Mutational analysis of a minibinder against a RelE/ParE family toxin

The target was a type II toxin-antitoxin system toxin of the RelE/ParE family, from Oxalobacteraceae. The site comprised its N-terminal strand and the basic helix that follows, an adjoining patch of strand and loop residues, and a leucine-rich surface extending to the C-terminal helix. The binder had 66 residues and three helices. All structures were computed rather than measured, as was the effect of each mutation on binding.

Target sequence: MNIIWTNAARDDVLEIRAYLKRYQSPAFVKKVTEQIRDEAGSLKDWPSKGTYVPELEELQLDQYRELLAGQHRIIFERASEAFYIHIVCHTSRDLEALLRRRLLADA

Starting binder sequence: SKKPPGQSEEEFARDRAELNALVADLNKGLPTEAESRAPSDALIGNVLEHAKTHPHWSRVLARVFQ

Folding the sequences together gives this model.
Amino acid sequence: MNIIWTNAARDDVLEIRAYLKRYQSPAFVKKVTEQIRDEAGSLKDWPSKGTYVPELEELQLDQYRELLAGQHRIIFERASEAFYIHIVCHTSRDLEALLRRRLLADA
Amino acid sequence: SKKPPGQSEEEFARDRAELNALVADLNKGLPTEAESRAPSDALIGNVLEHAKTHPHWSRVLARVFQ
Repeated sequence: MNIIWTNAARDDVLEIRAYLKRYQSPAFVKKVTEQIRDEAGSLKDWPSKGTYVPELEELQLDQYRELLAGQHRIIFERASEAFYIHIVCHTSRDLEALLRRRLLADA
Repeated sequence: SKKPPGQSEEEFARDRAELNALVADLNKGLPTEAESRAPSDALIGNVLEHAKTHPHWSRVLARVFQ
């Protein structure tokens, strides 16, 4: 089953990488990137992984689940033929603010 | 996609290419453009639809769209 990274999720990881590059070694940036990639990739072997996303469950959107890769949340959805990676954000980040920003970008 | 502040165009292009290569290893074939874009649109549409009647989110959306 394929794992498809949406354009928005790739932009999320680029933002994380740019932030980390200000303060962390290249080796650390690579480690975090690989943790995120590898955790999302584990869905190929364990397709039932993930817990509900509390913020989206509050909106009654329980088709979305999340994984933890170190200090980052990976928000995904299982469709009929693929997993879609939608959001990657640090566990301390306000998901509402992230979603509001995406709404503005689409407007 | 948007370039983070303080990053040159060359740095951004390199980082984007590196990331795309890393995530491409998860797929055996390339996704179509529709596969890459449509699920993101669906998530935003779902959030908007369900937030319209939510006490907190409806106020957040009013500020965004007036």

Each mutant was made from, and compared with, the incumbent, meaning the best design up to that point. Target residues are identified as such, and all others belong to the binder.

1. Arginine in place of His50, in helix 2, left predicted affinity essentially unchanged. The histidine had rested against target Leu59, Gln60 and Leu61. Arginine still met both leucines and hydrogen-bonded to the glutamine, suggesting that its aliphatic stem could stand in for the ring. The starting design remained the incumbent.

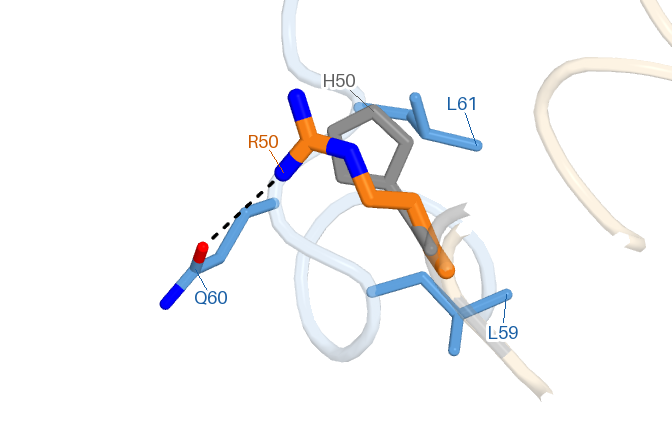
Arginine (orange) in place of His50 (gray), with target Leu59, Gln60 and Leu61 (blue). Each close-up shows one of several predicted models, with close polar atoms joined by dashes; the discussion ignores those that don't recur across predictions.

2. A mutant with methionine in place of Phe12, threonine in place of His50 and arginine in place of His54 underperformed in silico. Phe12, in helix 1, had covered target Leu14. Both histidines had lain against target Leu59, and His54, in a loop, had also hydrogen-bonded to target Glu58. No reliable complex was obtained, and the loss could not be assigned to one mutation.

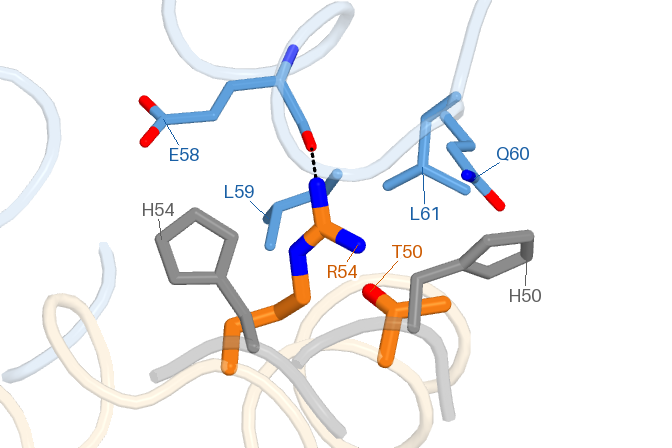
Threonine in place of His50 and arginine in place of His54, with target Glu58 to Leu61.

3. With tryptophan in place of Asp15, in helix 1, predicted affinity decreased sharply. The aspartate had touched target Leu14 and formed salt bridges with target Arg17 and Lys21. The mutant could not be placed with confidence, but a neutral indole cannot supply those charge pairs, which probably contributed to the loss.

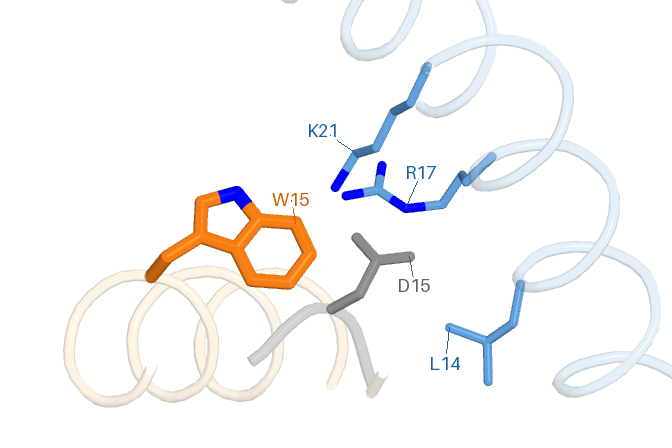
Tryptophan in place of Asp15, overlaid on the earlier pose, with target Leu14, Arg17 and Lys21.

4. Serine in place of Asn27, histidine in place of Leu43 and isoleucine in place of Val47 made the modelled interaction much weaker. Asn27, in a loop, had hydrogen-bonded to the backbone of target Ile3. In helix 2, Leu43 had sat against target Tyr64 and His86, while Val47 only grazed nearby leucines. A polar ring may suit position 43 poorly, but the binding mode was uncertain and no mutation was tested alone.

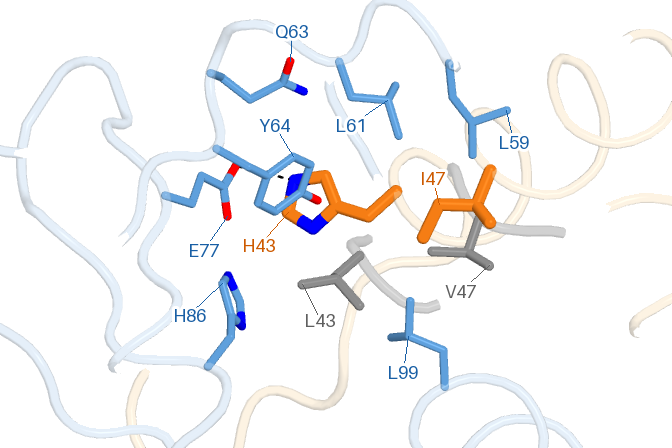
Histidine in place of Leu43 and isoleucine in place of Val47, with target residues including Leu61, Tyr64 and His86.

5. Valine in place of the loop residue Pro31 performed on a par with the incumbent in silico and was not retained. Both side chains contacted target Ile4, so a small hydrophobic group appeared sufficient, with or without the proline ring.

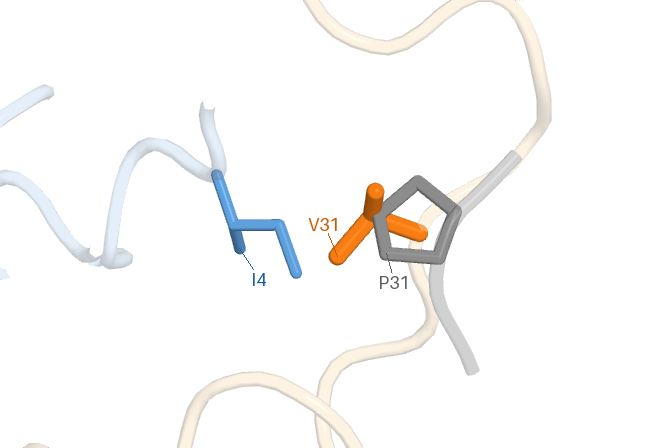
Valine in place of Pro31, beside target Ile4.

6. With tyrosine in place of His56, in helix 3, the modelled interaction held steady. Tyrosine preserved the hydrogen bond to target Glu96 and also leaned against that residue. The added contact brought no evident advantage, and histidine was kept.

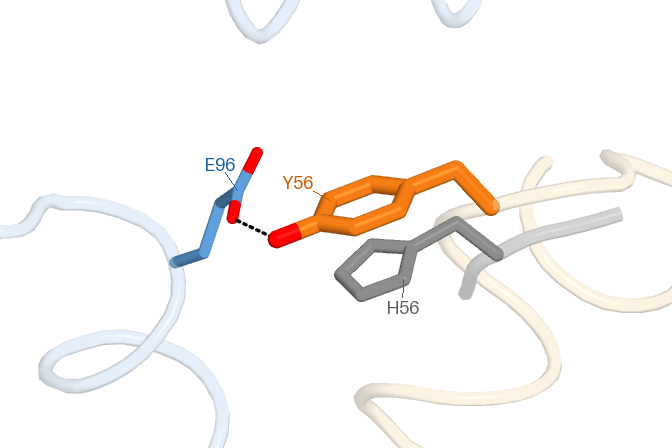
Tyrosine in place of His56, beside target Glu96.

7. Proline in place of Asp15 decreased predicted affinity. No dependable model of the complex emerged. Proline may have disturbed helix 1, but the explanation shared with the tryptophan mutant was removal of the negative charge facing target Arg17 and Lys21.

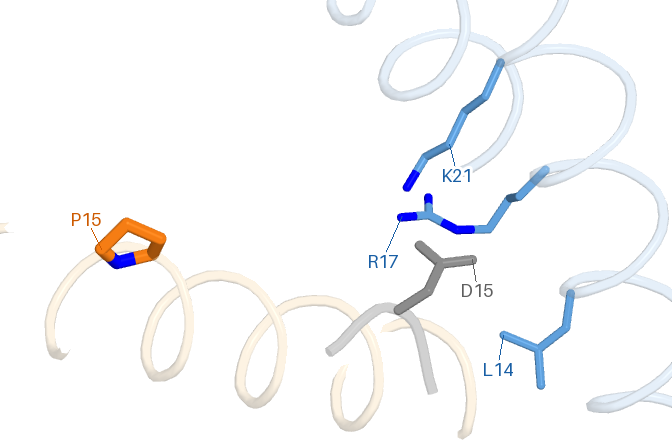
Proline in place of Asp15, overlaid on the earlier pose, with target Leu14, Arg17 and Lys21.

8. The mutant carrying glutamate in place of Pro4, in the N-terminal loop, underperformed in silico. Proline had made a nonpolar contact with target Ala18. A flexible, charged residue might serve that contact poorly or loosen the loop, although the mutant's placement was too uncertain to tell.

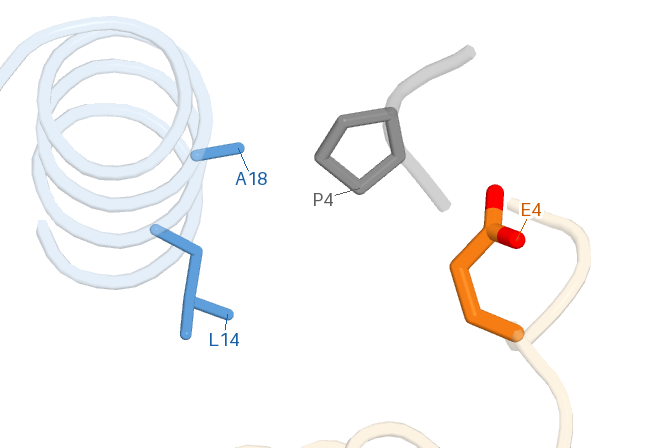
Glutamate in place of Pro4, overlaid on the earlier pose, with target Leu14 and Ala18.

9. With alanine in place of Pro39, in helix 2, predicted affinity increased greatly. Both residues lay against target Tyr84, but other contacts changed. Ser36 gained a hydrogen bond to the backbone of target Asn7, Leu43 reached target Ile87 and Leu48 reached target Leu103, while Leu26 left target Ile3 and Trp5. Alanine restores the backbone amide hydrogen that proline lacks, so a more regular helix may have seated better. This mutant became the incumbent.

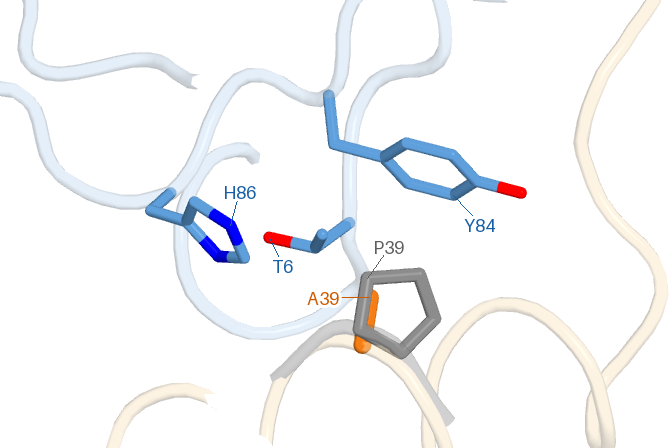
Alanine in place of Pro39, with target Thr6, Tyr84 and His86.

10. Arginine in place of Ala42, also in helix 2, weakened the modelled interaction. Alanine had scarcely reached target Tyr64, whereas arginine formed a salt bridge with target Glu77. However, the binder shifted, and Ser1, Pro4 and Phe12 lost their contacts with target Asp11, Ala18 and Leu14, respectively. The new charge pair apparently did not offset that displacement.

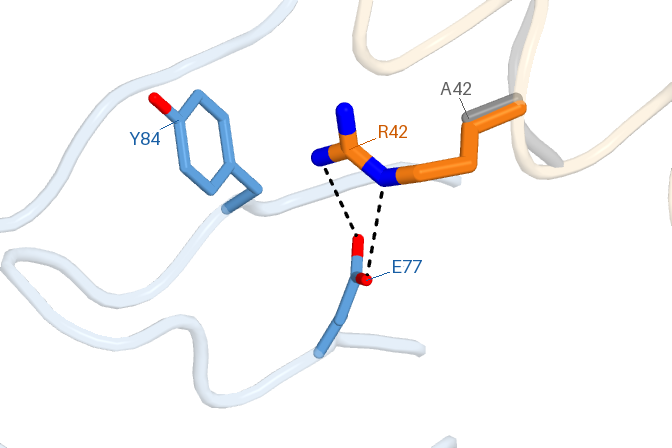
Arginine in place of Ala42, with target Glu77 and Tyr84.

11. A mutant with threonine in place of Ser40, leucine in place of Ile44 and proline in place of Arg63 outperformed the incumbent in silico. In helix 2, position 40 stayed marginal, while Leu44 met target Arg102 and Asp106 as well as target Leu103, the isoleucine's partner. In helix 3, Arg63 had only brushed target Arg100, whereas proline settled against it and target Leu104. Broader packing or removal of a positive charge near the target arginine may have helped, but the contributions were not separated. All three mutations were carried forward.

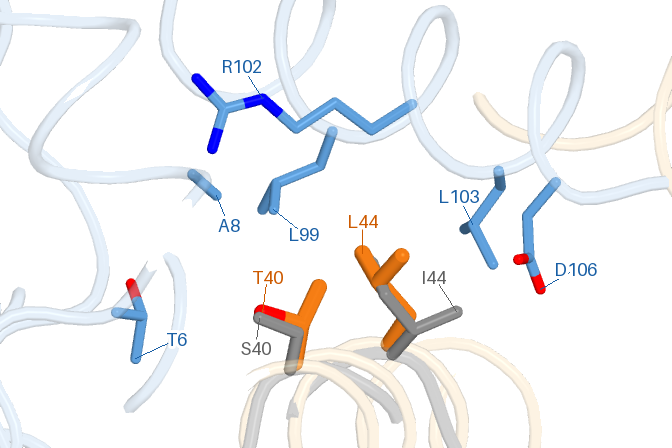
Leucine in place of Ile44 and threonine in place of Ser40, with target residues including Thr6, Ala8, Arg102, Leu103 and Asp106.

12. With threonine in place of Asp25, histidine in place of Ser36 and isoleucine in place of His50, the modelled interaction became far weaker. In the incumbent, the loop residue Asp25 formed a salt bridge with target Lys44, and the three original residues hydrogen-bonded to the target backbone at Ile3, Asn7 and Leu59, respectively. The replacements kept some packing but none of these polar bonds, a plausible cause of the decline.

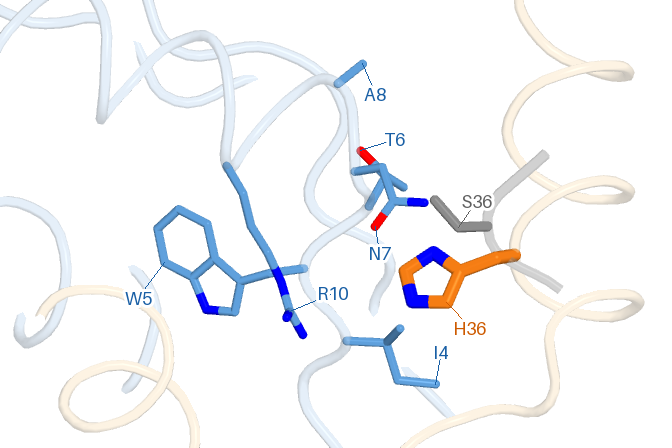
Histidine in place of Ser36, with target Ile4 to Ala8 and Arg10.

13. Aspartate in place of Glu11, tryptophan in place of Leu30 and valine in place of Glu35 together decreased predicted affinity. Position 11, in helix 1, had no consistent partner in either design, and loop position 30 stayed against target Arg10. The clearest local loss, and a possible cause, was the hydrogen bond and packing between Glu35, in helix 2, and target Tyr84.

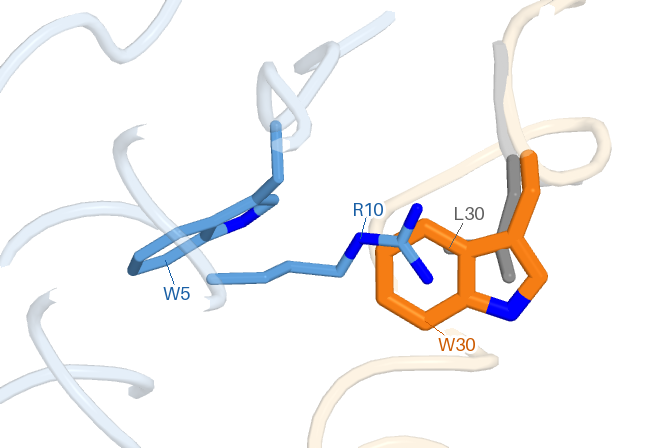
Tryptophan in place of Leu30, with target Trp5 and Arg10.

14. The combination of alanine in place of Glu18, phenylalanine in place of Glu33 and glutamine in place of Asp41 underperformed in silico. It removed the helix 1 salt bridge from Glu18 to target Arg17 and the helix 2 hydrogen bond from Glu33 to target Asn7. Glutamine eliminated a like-charge pairing with target Asp106, but any benefit seemed to be outweighed.

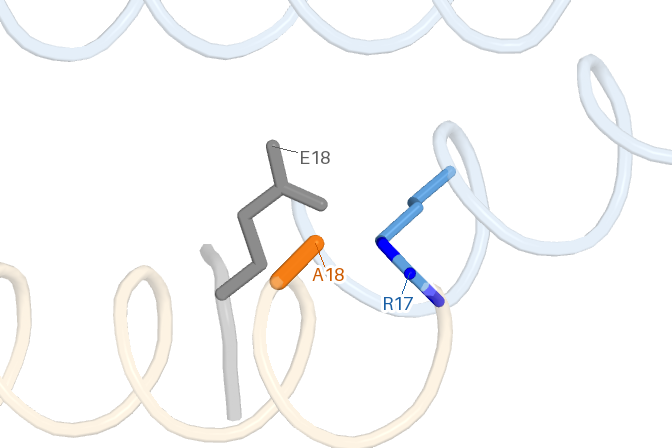
Alanine in place of Glu18, beside target Arg17, with the earlier binder overlaid on the new pose.

15. With methionine in place of Arg16, leucine in place of Asp25 and phenylalanine in place of His54, predicted affinity decreased steeply. Methionine maintained the helix 1 contact with target Leu14, and phenylalanine stayed on target Leu59 while trading target Glu58 for Gln60. Leucine could not reproduce the aspartate's bonds to target Ile3 and Lys44, which again implicated position 25 without isolating it.

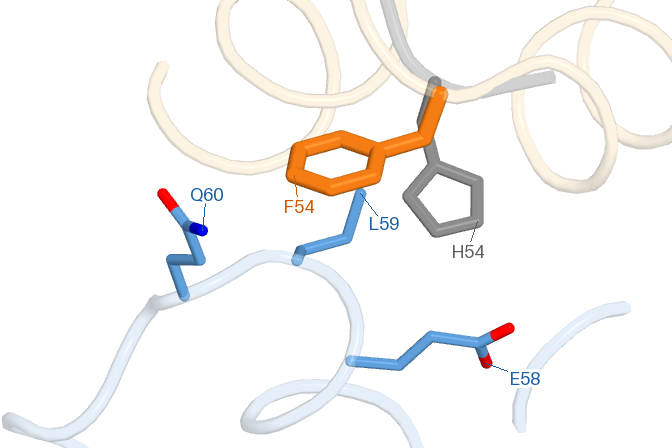
Phenylalanine in place of His54, with target Glu58, Leu59 and Gln60.

16. Tryptophan in place of Val60, in helix 3, gave a weaker modelled interaction. The indole spread over target Glu96, Ala97 and Arg100, but the valine's backbone hydrogen bond to that arginine disappeared. Trp57 also lost packing with target Glu55 and Glu58, as did Pro63 with target Arg100, suggesting that the larger residue displaced its neighbors.

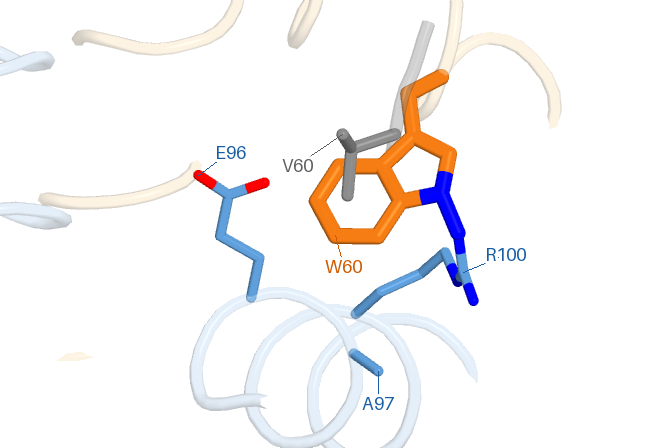
Tryptophan in place of Val60, with target Glu96, Ala97 and Arg100.

17. A mutant bearing alanine in place of Glu18, isoleucine in place of Val23 and phenylalanine in place of Leu30 underperformed in silico. Isoleucine, in helix 1, added target Arg37 to the valine's contacts, and phenylalanine remained on target Arg10. However, the salt bridge from position 18 to target Arg17 was lost, and the unchanged Asp25 lost its bonds to target Ile3 and Lys44. Extra hydrophobic bulk seemed a poor exchange for these polar contacts.

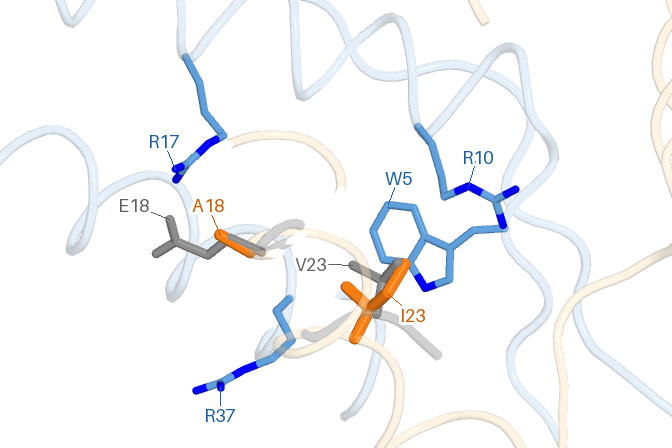
Isoleucine in place of Val23 and alanine in place of Glu18, with target Trp5, Arg10, Arg17 and Arg37.

18. Glycine in place of Asp15, alanine in place of Leu22 and glutamate in place of Ala51 greatly decreased predicted affinity. In helix 1, glycine forfeited the salt bridges to target Arg17 and Lys21, and alanine hardly reached target Arg37, on which the leucine had rested. Position 51, in helix 2, remained peripheral. The result agreed with the single mutations of Asp15, although the other changes may have contributed.

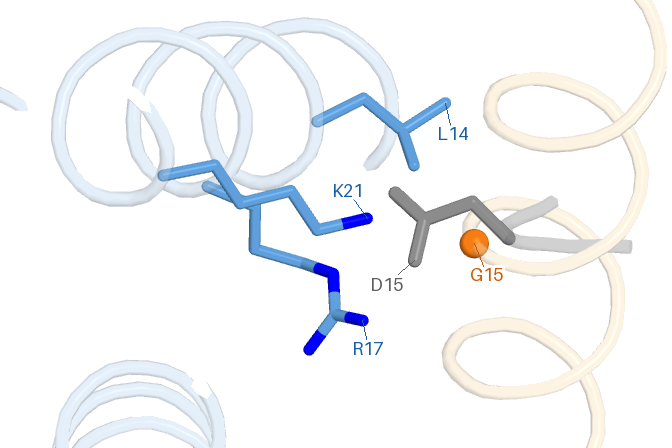
Glycine in place of Asp15, with target Leu14, Arg17 and Lys21.

The best design overall was mutant 11, which differed from the start by Ala39, Thr40, Leu44 and Pro63. It far outperformed the starting design in silico, and its interface was predicted with confidence.

Final binder sequence: SKKPPGQSEEEFARDRAELNALVADLNKGLPTEAESRAATDALLGNVLEHAKTHPHWSRVLAPVFQ

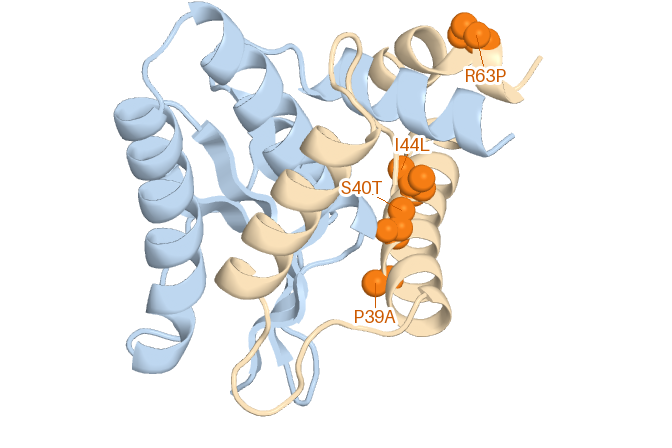
The final complex, with the target in pale blue, the binder in pale orange and side chains that differ from the start as orange spheres.

Taken together, the predictions favored acidic residues opposite target Arg17, Lys21 and Lys44. The evidence was firmest for Asp15, as Glu18 and Asp25 were changed only alongside other residues. The same caution applied to the hydrogen bonds from Glu33, Glu35 and Ser36 to target Asn7 and Tyr84. In helix 2, alanine was strongly preferred to proline at position 39. Hydrophobic side chains carried much of the remaining modelled interface: Leu19 and Val23 around target Arg10, Leu43 against target Tyr64 and His86, and Leu44, Trp57, Leu61, Pro63 and Val64 along the target's C-terminal helix. Positions 31, 50 and 56 tolerated replacements that preserved their contacts.

The predictions disfavored removing the acidic anchors, exchanging hydrogen-bonding residues for nonpolar ones and putting glutamate at position 4. They also favored compact side chains at positions 42 and 60, where larger ones gained contacts of their own while others were lost.